# Side-chain replacements in an antibody against a Nocardia response regulator

The target is a response regulator transcription factor from Nocardia, possibly a single domain of it.

Target sequence (residues cited without a prefix): MTTVSFATHSNHSATLTRRERGIVALAAQGMSNRDIAERLFISIRTVENHLQRSYHKLGIHSRHELCDAAERMRAAV

Starting antibody Fv (heavy chain H: and light chain L:, each numbered sequentially): VH: EVQLQQSGAELVRPGASVKLSCKASGYPLTELIIHWVKQTPVHGLEWIGAIDLEEGRTVYNQKFKGKATLTADISSTTAYMELRSLTSEDSAVYFCISTEGDFSADYWGQGTTLTVSS VL: DIVMTQSPSSLAVSAGEKVTLSCKSSQSLSSSNGKIFFLAWYQQKPGLSPTLLIYWASNRASGVPDRFTGSGSGTDFTLTITSVQAEDLAVYYCKQYYKLPTFGGGTKLEIK

Predicted structure:
């Protein structure tokens, strides 16, 4: 059974911007906000803002929850 | 998917300037980070810099500061690289690139050949 | 700047053979948690733009055949091509993106 139906039901990729998806994916891999900012050539504040908006869109409260949410996003091909 | 279309080949004289273009489609330019890379037989691939319009930020390889200036026009979804005070050392193929934020994909333009010749 | 050294500079093999390409960095490309290495491999066929083969040292980009395998850690990385095909004729580059990006000098692969 694919997770496409579940991922589509909880799929926030239509509401996550391209930037938010990238930052969420890096954060889910355990990169710090500083590491993410350096690799994307953006400010740490921008990373923080995108993550905060992404948490709200994904319906989660903390970075700890992010790995599971990112897996749901990737499965939502 | 992002597609990048670069301007055509340029033949210019030493001392002049040239402005190369990179038109993006598939996403608004403000959602992209556009990188520029130089390729020559002698030095291979060299990263020149990147431009991000969300913050209005540019980052340059120190080697290319003073040589290259990165700009963009959001309304035409086009990024630009201006190369100034051209010498034969600037003859190369130049690529523009957009990379997915998680680095899982790159989108390369087709390249622009610049020939600087007297 | 992080210097990337590739070897060999060129090689020729017969179709079906296994090829291993080396890329070494002048400093570690490991993330702070040790789980990610900021190393990519690119393929550039004659007359074309480079295309991404491998990211994070070992992840295949979408559409890349299984015969391409990236491995390594820290400063020592390899690209392995099992059962080389005629269409694999290309120059292969490694790139670090731990800091401001730098590329290796490339390895030219020819098929006899």
């Amino acid at each position: 059974m694919t997770t496409v139906s579940f991922a589509t039901h909880s799929n926030h990729s239509a509401t996550l911007t391209r930037r938010e998806r990238g930052i969420v994916a890096l954060a889910a891999q355990g990169m710090s906000n500083r590491d993410i900012a350096e690799r994307l050539f953006i400010s740490i504040r921008t990373v923080e803002n995108h993550l905060q908006r992404s948490y709200h869109k994904l319906g989660i409260h903390s970075r700890h929850e992010l790995c599971d949410a990112a897996e749901r996003m990737r499965a939502a091909v | 998917e992002v597609q990048l279309q670069q301007s055509g080949a340029e033949l210019v004289r030493p001392g002049a300037s040239v402005k190369l273009s990179c038109k993006a489609s598939g996403y608004p330019l403000t959602e992209l980070i556009i990188h520029w890379v130089k390729q020559t037989p002698v030095h291979g691939l060299e990263w020149i810099g990147a431009i991000d319009l969300e913050e209005g930020r540019t980052v340059y390889n120190q080697k290319f500061k003073g040589k290259a200036t990165l700009t963009a026009d959001i309304s035409s979804t086009t990024a630009y690289m201006e190369l100034r005070s051209l010498t034969s050392e600037d003859s190369a193929v130049y690529f523009c690139i957009s990379t997915e934020g998680d680095f899982s994909a790159d989108y390369w333009g087709q390249g622009t050949t610049l020939t600087v010749s007297s | 700047d992080i210097v990337m050294t590739q070897s060999p500079s060129s090689l020729a093999v017969s179709a079906g053979e296994k090829v291993t390409l080396s890329c070494k960095s002048s400093q570690s490309l490991s993330s702070s948690n040790g789980k990610i290495f900021f190393l990519a491999w690119y393929q550039q066929k004659p007359g074309l733009s480079p295309t991404l083969l491998i990211y994070w040292a070992s992840n295949r980009a979408s559409g890349v055949p299984d015969r391409f395998t990236g491995s390594g850690s820290g400063t020592d990385f390899t690209l392995t091509i099992t059962s080389v095909q005629a269409e694999d004729l290309a120059v292969y580059y490694c790139k670090q993106y731990y800091k401001l990006p730098t590329f290796g000098g490339g390895t030219k692969l020819e098929i006899k």

All structures and binding effects described here were predicted by computation, not measured.

## 1. H:T30→S, H:E55→D and L:F38→L

These replacements left predicted affinity about the same, and the starting design remained the parent sequence. H:E55 had packed against I42 and S43 and hydrogen-bonded to S43 and T46, whereas the shorter aspartate made no steady contact. L:L38 kept R39 but lost M31, and the backbone hydrogen bond at H:30 moved from R19 to R18. New bonds from H:E31 to T17 and R18 may have offset the losses.

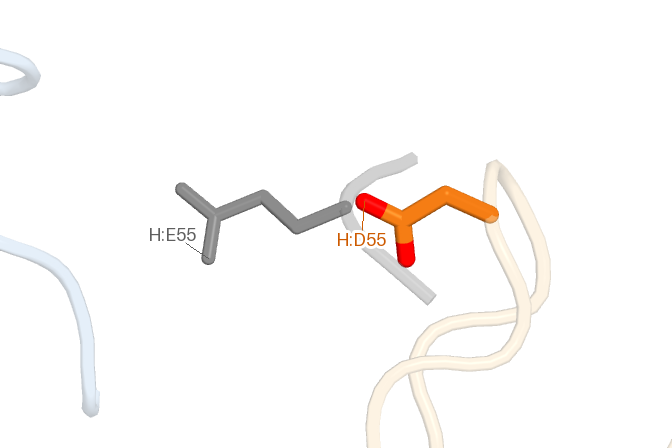
H:E55→D, with the old binder overlaid on the new pose and no target residue near enough to draw; close-ups show old side chains gray, new ones orange and target residues blue. Dashes in these pictures mark polar contacts in a single prediction; the discussion ignores those that don't recur across predictions.

## 2. H:E31→D, H:D52→N and H:G101→Y

This design was predicted to boost binding and became the parent sequence. Glycine at H:101 had only grazed the target, but tyrosine packed against R19, G22, I23 and L40, plausibly filling vacant space with its ring. H:N52 traded a salt bridge with R19 for a hydrogen bond to the L40 backbone, and H:D31 lost a backbone bond to R18. The tyrosine was the likeliest contributor, although it was not tested alone.

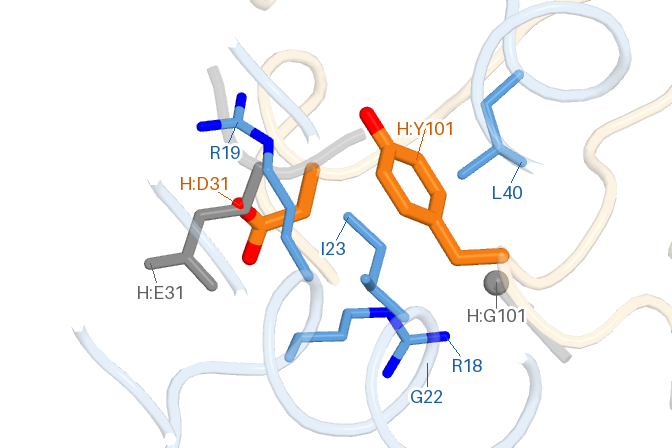
H:G101→Y and H:E31→D with R18, R19, G22, I23 and L40.

## 3. H:D102→Y and L:F38→W

The pair was computed to be roughly neutral and was not kept. H:Y102 packed on A25 and L26 instead of G22 and L26, while L:W38 retained M31 and R39 but lost D35. The larger rings seemed to redistribute contacts without extending them.

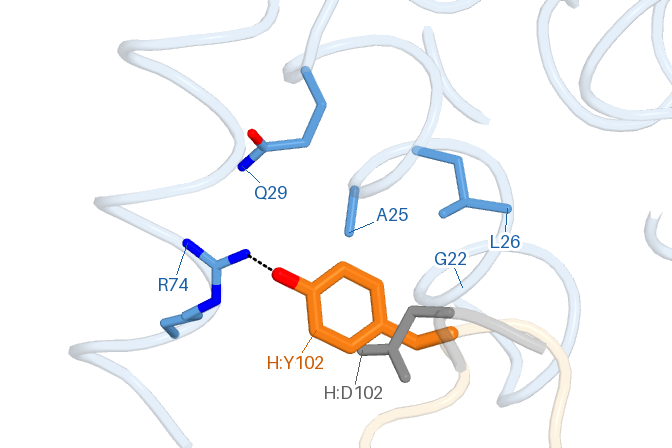
H:D102→Y with G22, A25, L26, Q29 and R74.

## 4. H:N52→I and H:D102→L

Predicted affinity fell, so the parent sequence stood. H:I52 packed on F41, but its hydrocarbon side chain could not reproduce the asparagine's hydrogen bond to the L40 backbone. H:I33 and H:A50 also lost touch with F41. These losses may have outweighed the contact that H:L102 added with A25.

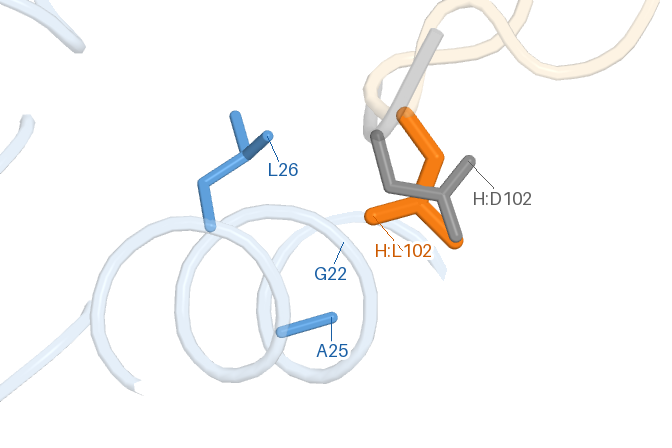
H:D102→L with G22, A25 and L26.

## 5. H:Y101→F, L:S32→E, L:K35→L and L:I36→V

Together these made little difference to predicted binding, and none was carried forward. H:F101 kept R19 and L40 but exchanged G22 and I23 for R18. L:E32 gained a salt bridge with R34 at the price of lying near the like-charged D35. L:V36 lost M31, and L:L35 merely brushed Q29. Gains and losses may have cancelled.

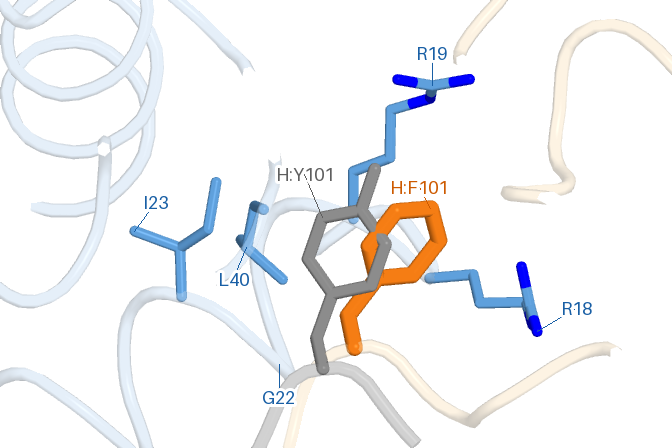
H:Y101→F with R18, R19, G22, I23 and L40.

## 6. H:A50→E and L:Y98→L

These replacements were predicted to destabilize the complex and were dropped. H:E50 still touched F41 but placed a charge against that nonpolar ring, and H:I33 and H:H35 lost their packing on it. L:L98 no longer made the backbone hydrogen bond to R39. Either disturbance could explain the decline.

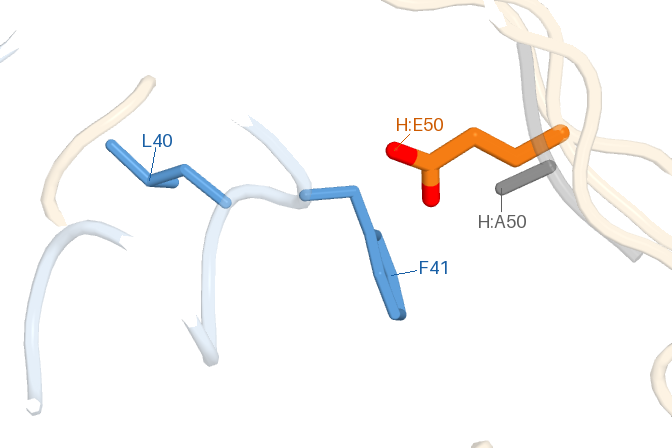
H:A50→E with L40 and F41.

## 7. H:D31→E, H:E55→D and H:Y101→L

Predicted affinity fell sharply, and the design was set aside. H:L101 reached R19 and L40 but not G22 or I23. H:D55 again made no steady contact, and the bond from H:N52 to L40 disappeared, although H:E31 gained a salt bridge with R19 and a hydrogen bond to H50. Since design 1 had tolerated both H:E31 and H:D55, suspicion fell on the missing ring, without proof.

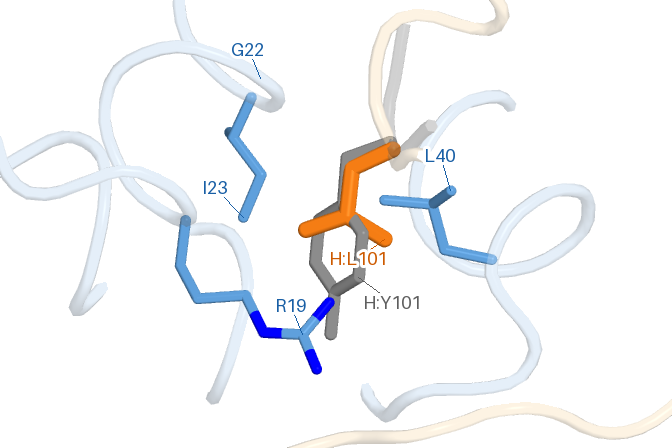
H:Y101→L with R19, G22, I23 and L40.

## 8. H:R57→V and L:I36→S

The modelled complex was about as stable as before, and the parent sequence was retained. H:V57 largely gave up the arginine's packing on F41. L:S36 replaced packing on Q29 and M31 with a hydrogen bond to Q29, while L:N33 gained contacts with Q29 and G30. This patch apparently accepted polar contacts as well as nonpolar ones.

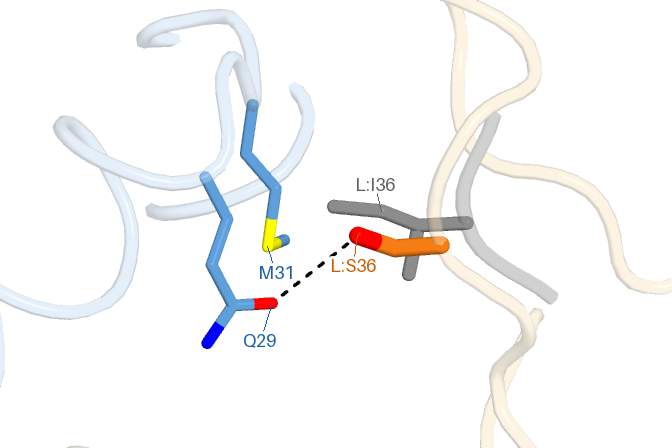
L:I36→S with Q29 and M31.

## 9. H:I33→L, H:Y101→K and L:I36→V

This combination was computed to be unfavorable and was not adopted. H:L33 preserved packing on L40 and F41, but L:V36 lost M31 and scarcely reached Q29. H:K101 kept only L40 of the tyrosine's partners. A flexible, positive side chain was probably a poor substitute for a ring beside R19 and I23.

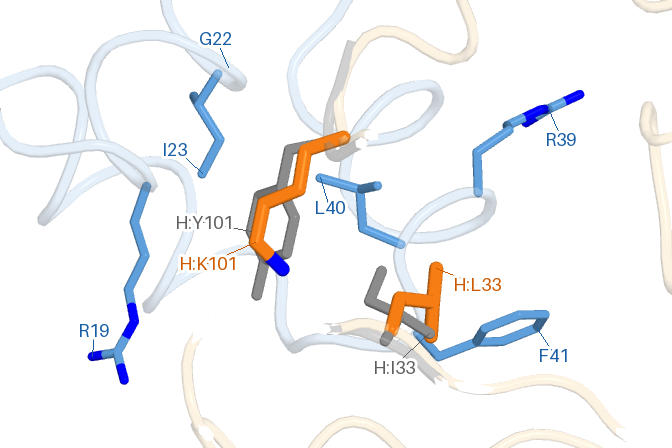
H:Y101→K and H:I33→L with R19, G22, I23, R39, L40 and F41.

## 10. H:Y27→W and H:D102→S

Predicted affinity rose, and both replacements entered the parent sequence. H:W27 packed on R18 without the tyrosine's hydrogen bond, and H:D31 took over from H:E100 as that arginine's salt-bridge partner. H:S102 only skimmed G22, A25 and L26. The contacts did not clearly explain the gain, though a broad indole suits arginine, and serine removed a charge from a nonpolar surface.

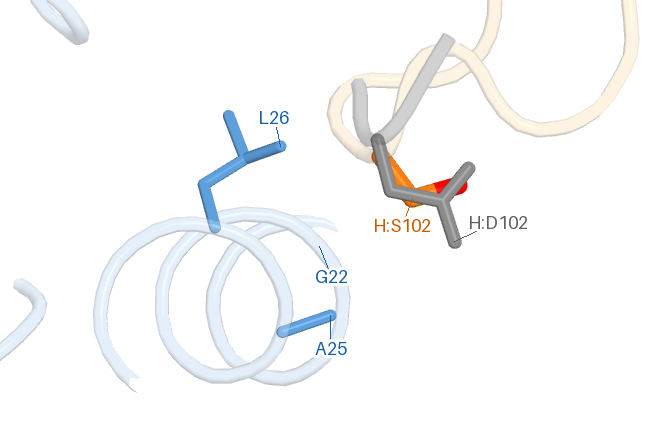
H:D102→S with G22, A25 and L26.

## 11. H:W27→Y, H:I33→W, H:V59→E and H:S102→Y

This design was predicted to diminish binding severely and was discarded. Its placement on the target was too uncertain for contacts to be read. H:I33 and H:V59 had both packed on F41, so added bulk and charge there were plausible causes. Tyrosine had been tolerated earlier at both H:27 and H:102.

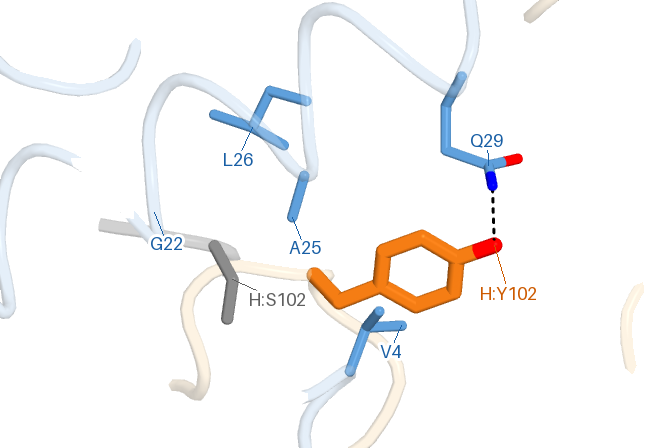
H:S102→Y with V4, G22, A25, L26 and Q29.

## 12. H:W27→A and H:I33→R

The pair was computed to be unfavorable, leaving the parent sequence unchanged. Alanine barely reached R18, on which the tryptophan had packed. H:R33 kept L40 and hydrogen-bonded to the R39 backbone but lost F41. The new bond apparently did not repay the packing lost at the two sites.

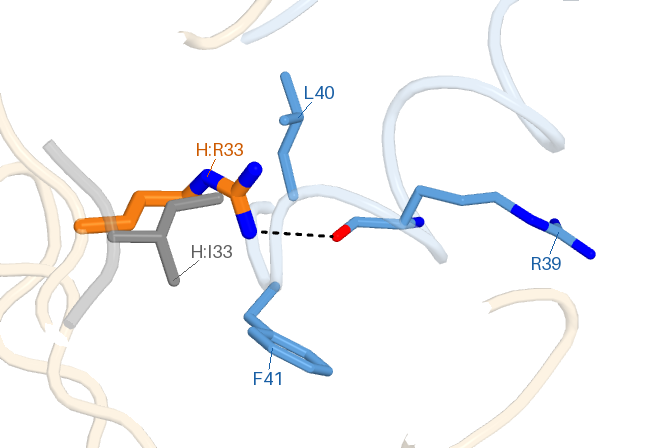
H:I33→R with R39, L40 and F41.

## 13. L:S32→E and L:N33→S

Predicted affinity hardly moved, and the design was not retained. As in design 5, L:E32 formed a salt bridge with R34 while approaching the negative D35, so attraction and repulsion may have balanced. L:S33 lost the asparagine's hydrogen bond to the G30 backbone.

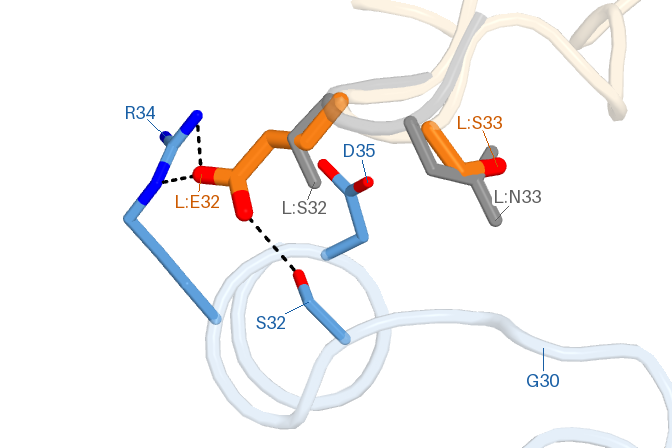
L:S32→E and L:N33→S with target residues G30, S32, R34 and D35.

## 14. H:I33→L, L:S32→E, L:N33→S and L:Y97→R

These replacements were predicted to stabilize the complex, and all entered the parent sequence. L:R97 kept the backbone hydrogen bond to R39 and added packing against it. H:L33 held L40 and F41, while H:W47 and L:L100 gained contact with F41. L:E32 again paired with R34, and L:S33 now bonded to the G30 backbone. Because those last two replacements had been neutral in design 13, the gain probably required H:L33, L:R97 or both.

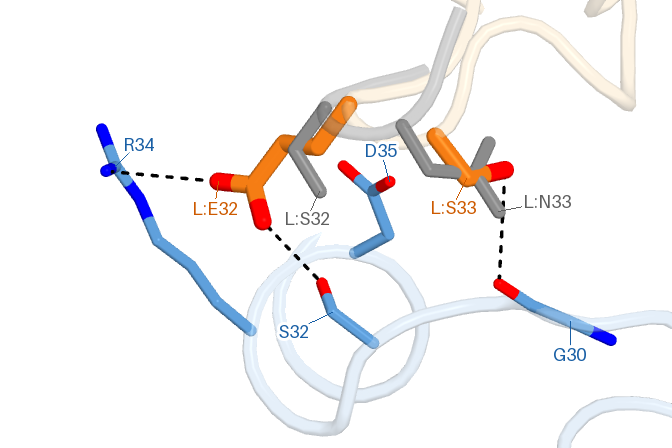
L:S32→E and L:N33→S with target residues G30, S32, R34 and D35.

## 15. H:D31→G, H:Y101→M, H:S102→I and L:I36→L

A steep fall in predicted affinity ruled this design out. No reliable binding arrangement emerged, so the cause remained uncertain. Glycine could not supply the salt bridges that H:D31 had made with R18 and R19, and methionine lacked the ring that had spanned R19, G22, I23 and L40. The effects of H:I102 and L:L36 could not be separated from these.

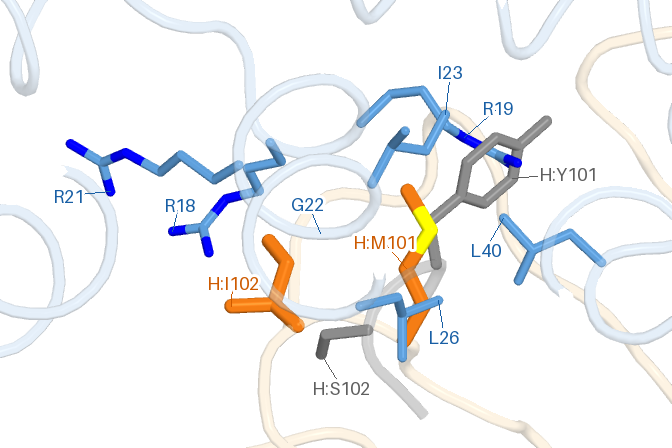
H:Y101→M and H:S102→I with R18, R19, R21, G22, I23, L26 and L40.

## 16. H:Y101→F and L:E32→H

This design was predicted to diminish binding and was not kept. H:F101 preserved all the tyrosine's packing partners, whereas L:H32 reduced the salt bridge with R34 to a hydrogen bond and lost contact with target S32. That pointed toward L:32, although serine had matched glutamate there in design 13, and the missing tyrosine hydroxyl may also have mattered.

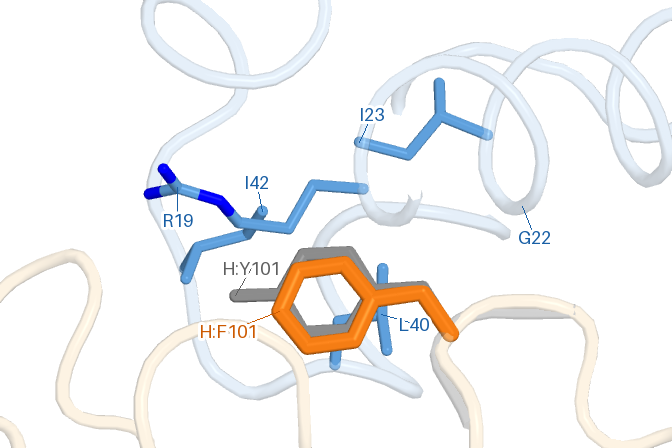
H:Y101→F with R19, G22, I23, L40 and I42.

## 17. H:E54→N and L:S31→D

The pair was computed to be strongly unfavorable and was dropped. H:N54 kept the hydrogen bond to H50 but lost packing on it and the salt bridge with R19. L:D31 brought another negative charge close to D35, which serine had only grazed. Lost attraction and added repulsion may both have contributed.

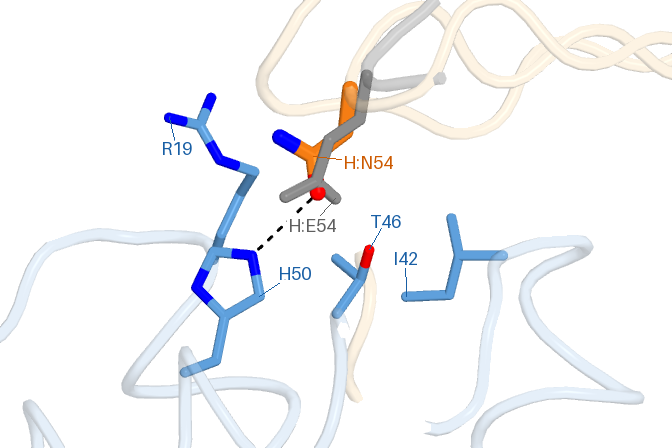
H:E54→N with R19, I42, T46 and H50.

## What the predictions favor

Design 14 was the best overall, with a confidently modelled interface and far better predicted binding than the start. It carried H:Y27→W, H:E31→D, H:I33→L, H:D52→N, H:G101→Y, H:D102→S, L:S32→E, L:N33→S and L:Y97→R.

Final sequence: VH: EVQLQQSGAELVRPGASVKLSCKASGWPLTDLLIHWVKQTPVHGLEWIGAINLEEGRTVYNQKFKGKATLTADISSTTAYMELRSLTSEDSAVYFCISTEYSFSADYWGQGTTLTVSS VL: DIVMTQSPSSLAVSAGEKVTLSCKSSQSLSSESGKIFFLAWYQQKPGLSPTLLIYWASNRASGVPDRFTGSGSGTDFTLTITSVQAEDLAVYYCKQRYKLPTFGGGTKLEIK

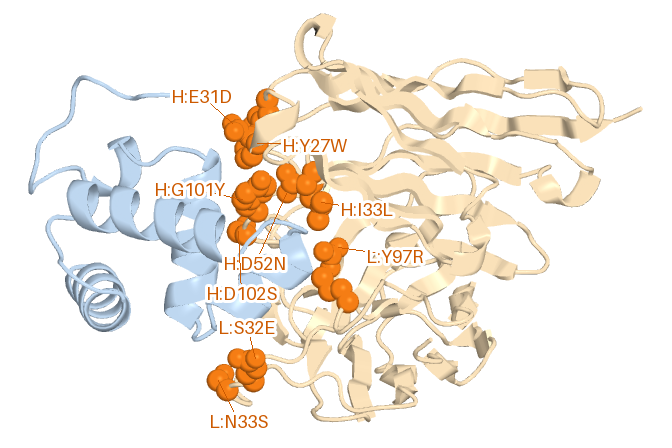
The final complex, with the target pale blue, the binder pale orange and side chains differing from the start as orange spheres.

Since replacements always came in groups, the preferences at single positions are inferences. The predictions favored an aromatic ring at H:101, spanning R19, G22, I23 and L40, and a large ring at H:27 against R18. Acidic side chains at H:31 and H:54 complemented R18 and R19, and a small, neutral residue sufficed at H:102.

Around L40 and F41, the predictions favored compact nonpolar side chains at H:33, H:50 and H:59, with asparagine at H:52 bonding to the L40 backbone. H:F103 covered L26, R39 and L40, while L:R97 and L:Y98 bonded to R39 through their backbones. Glutamate at H:55 reached S43 and T46 where aspartate did not, and glutamate at L:32 paired with R34, though neither showed a clear benefit by itself.

The combinations to avoid, by these predictions, were those that removed the ring at H:101 or H:27, put charge or a bulky ring among the compact residues lining F41, or gave up salt bridges to R18 and R19. A further acid at L:31, beside D35, was also suspect.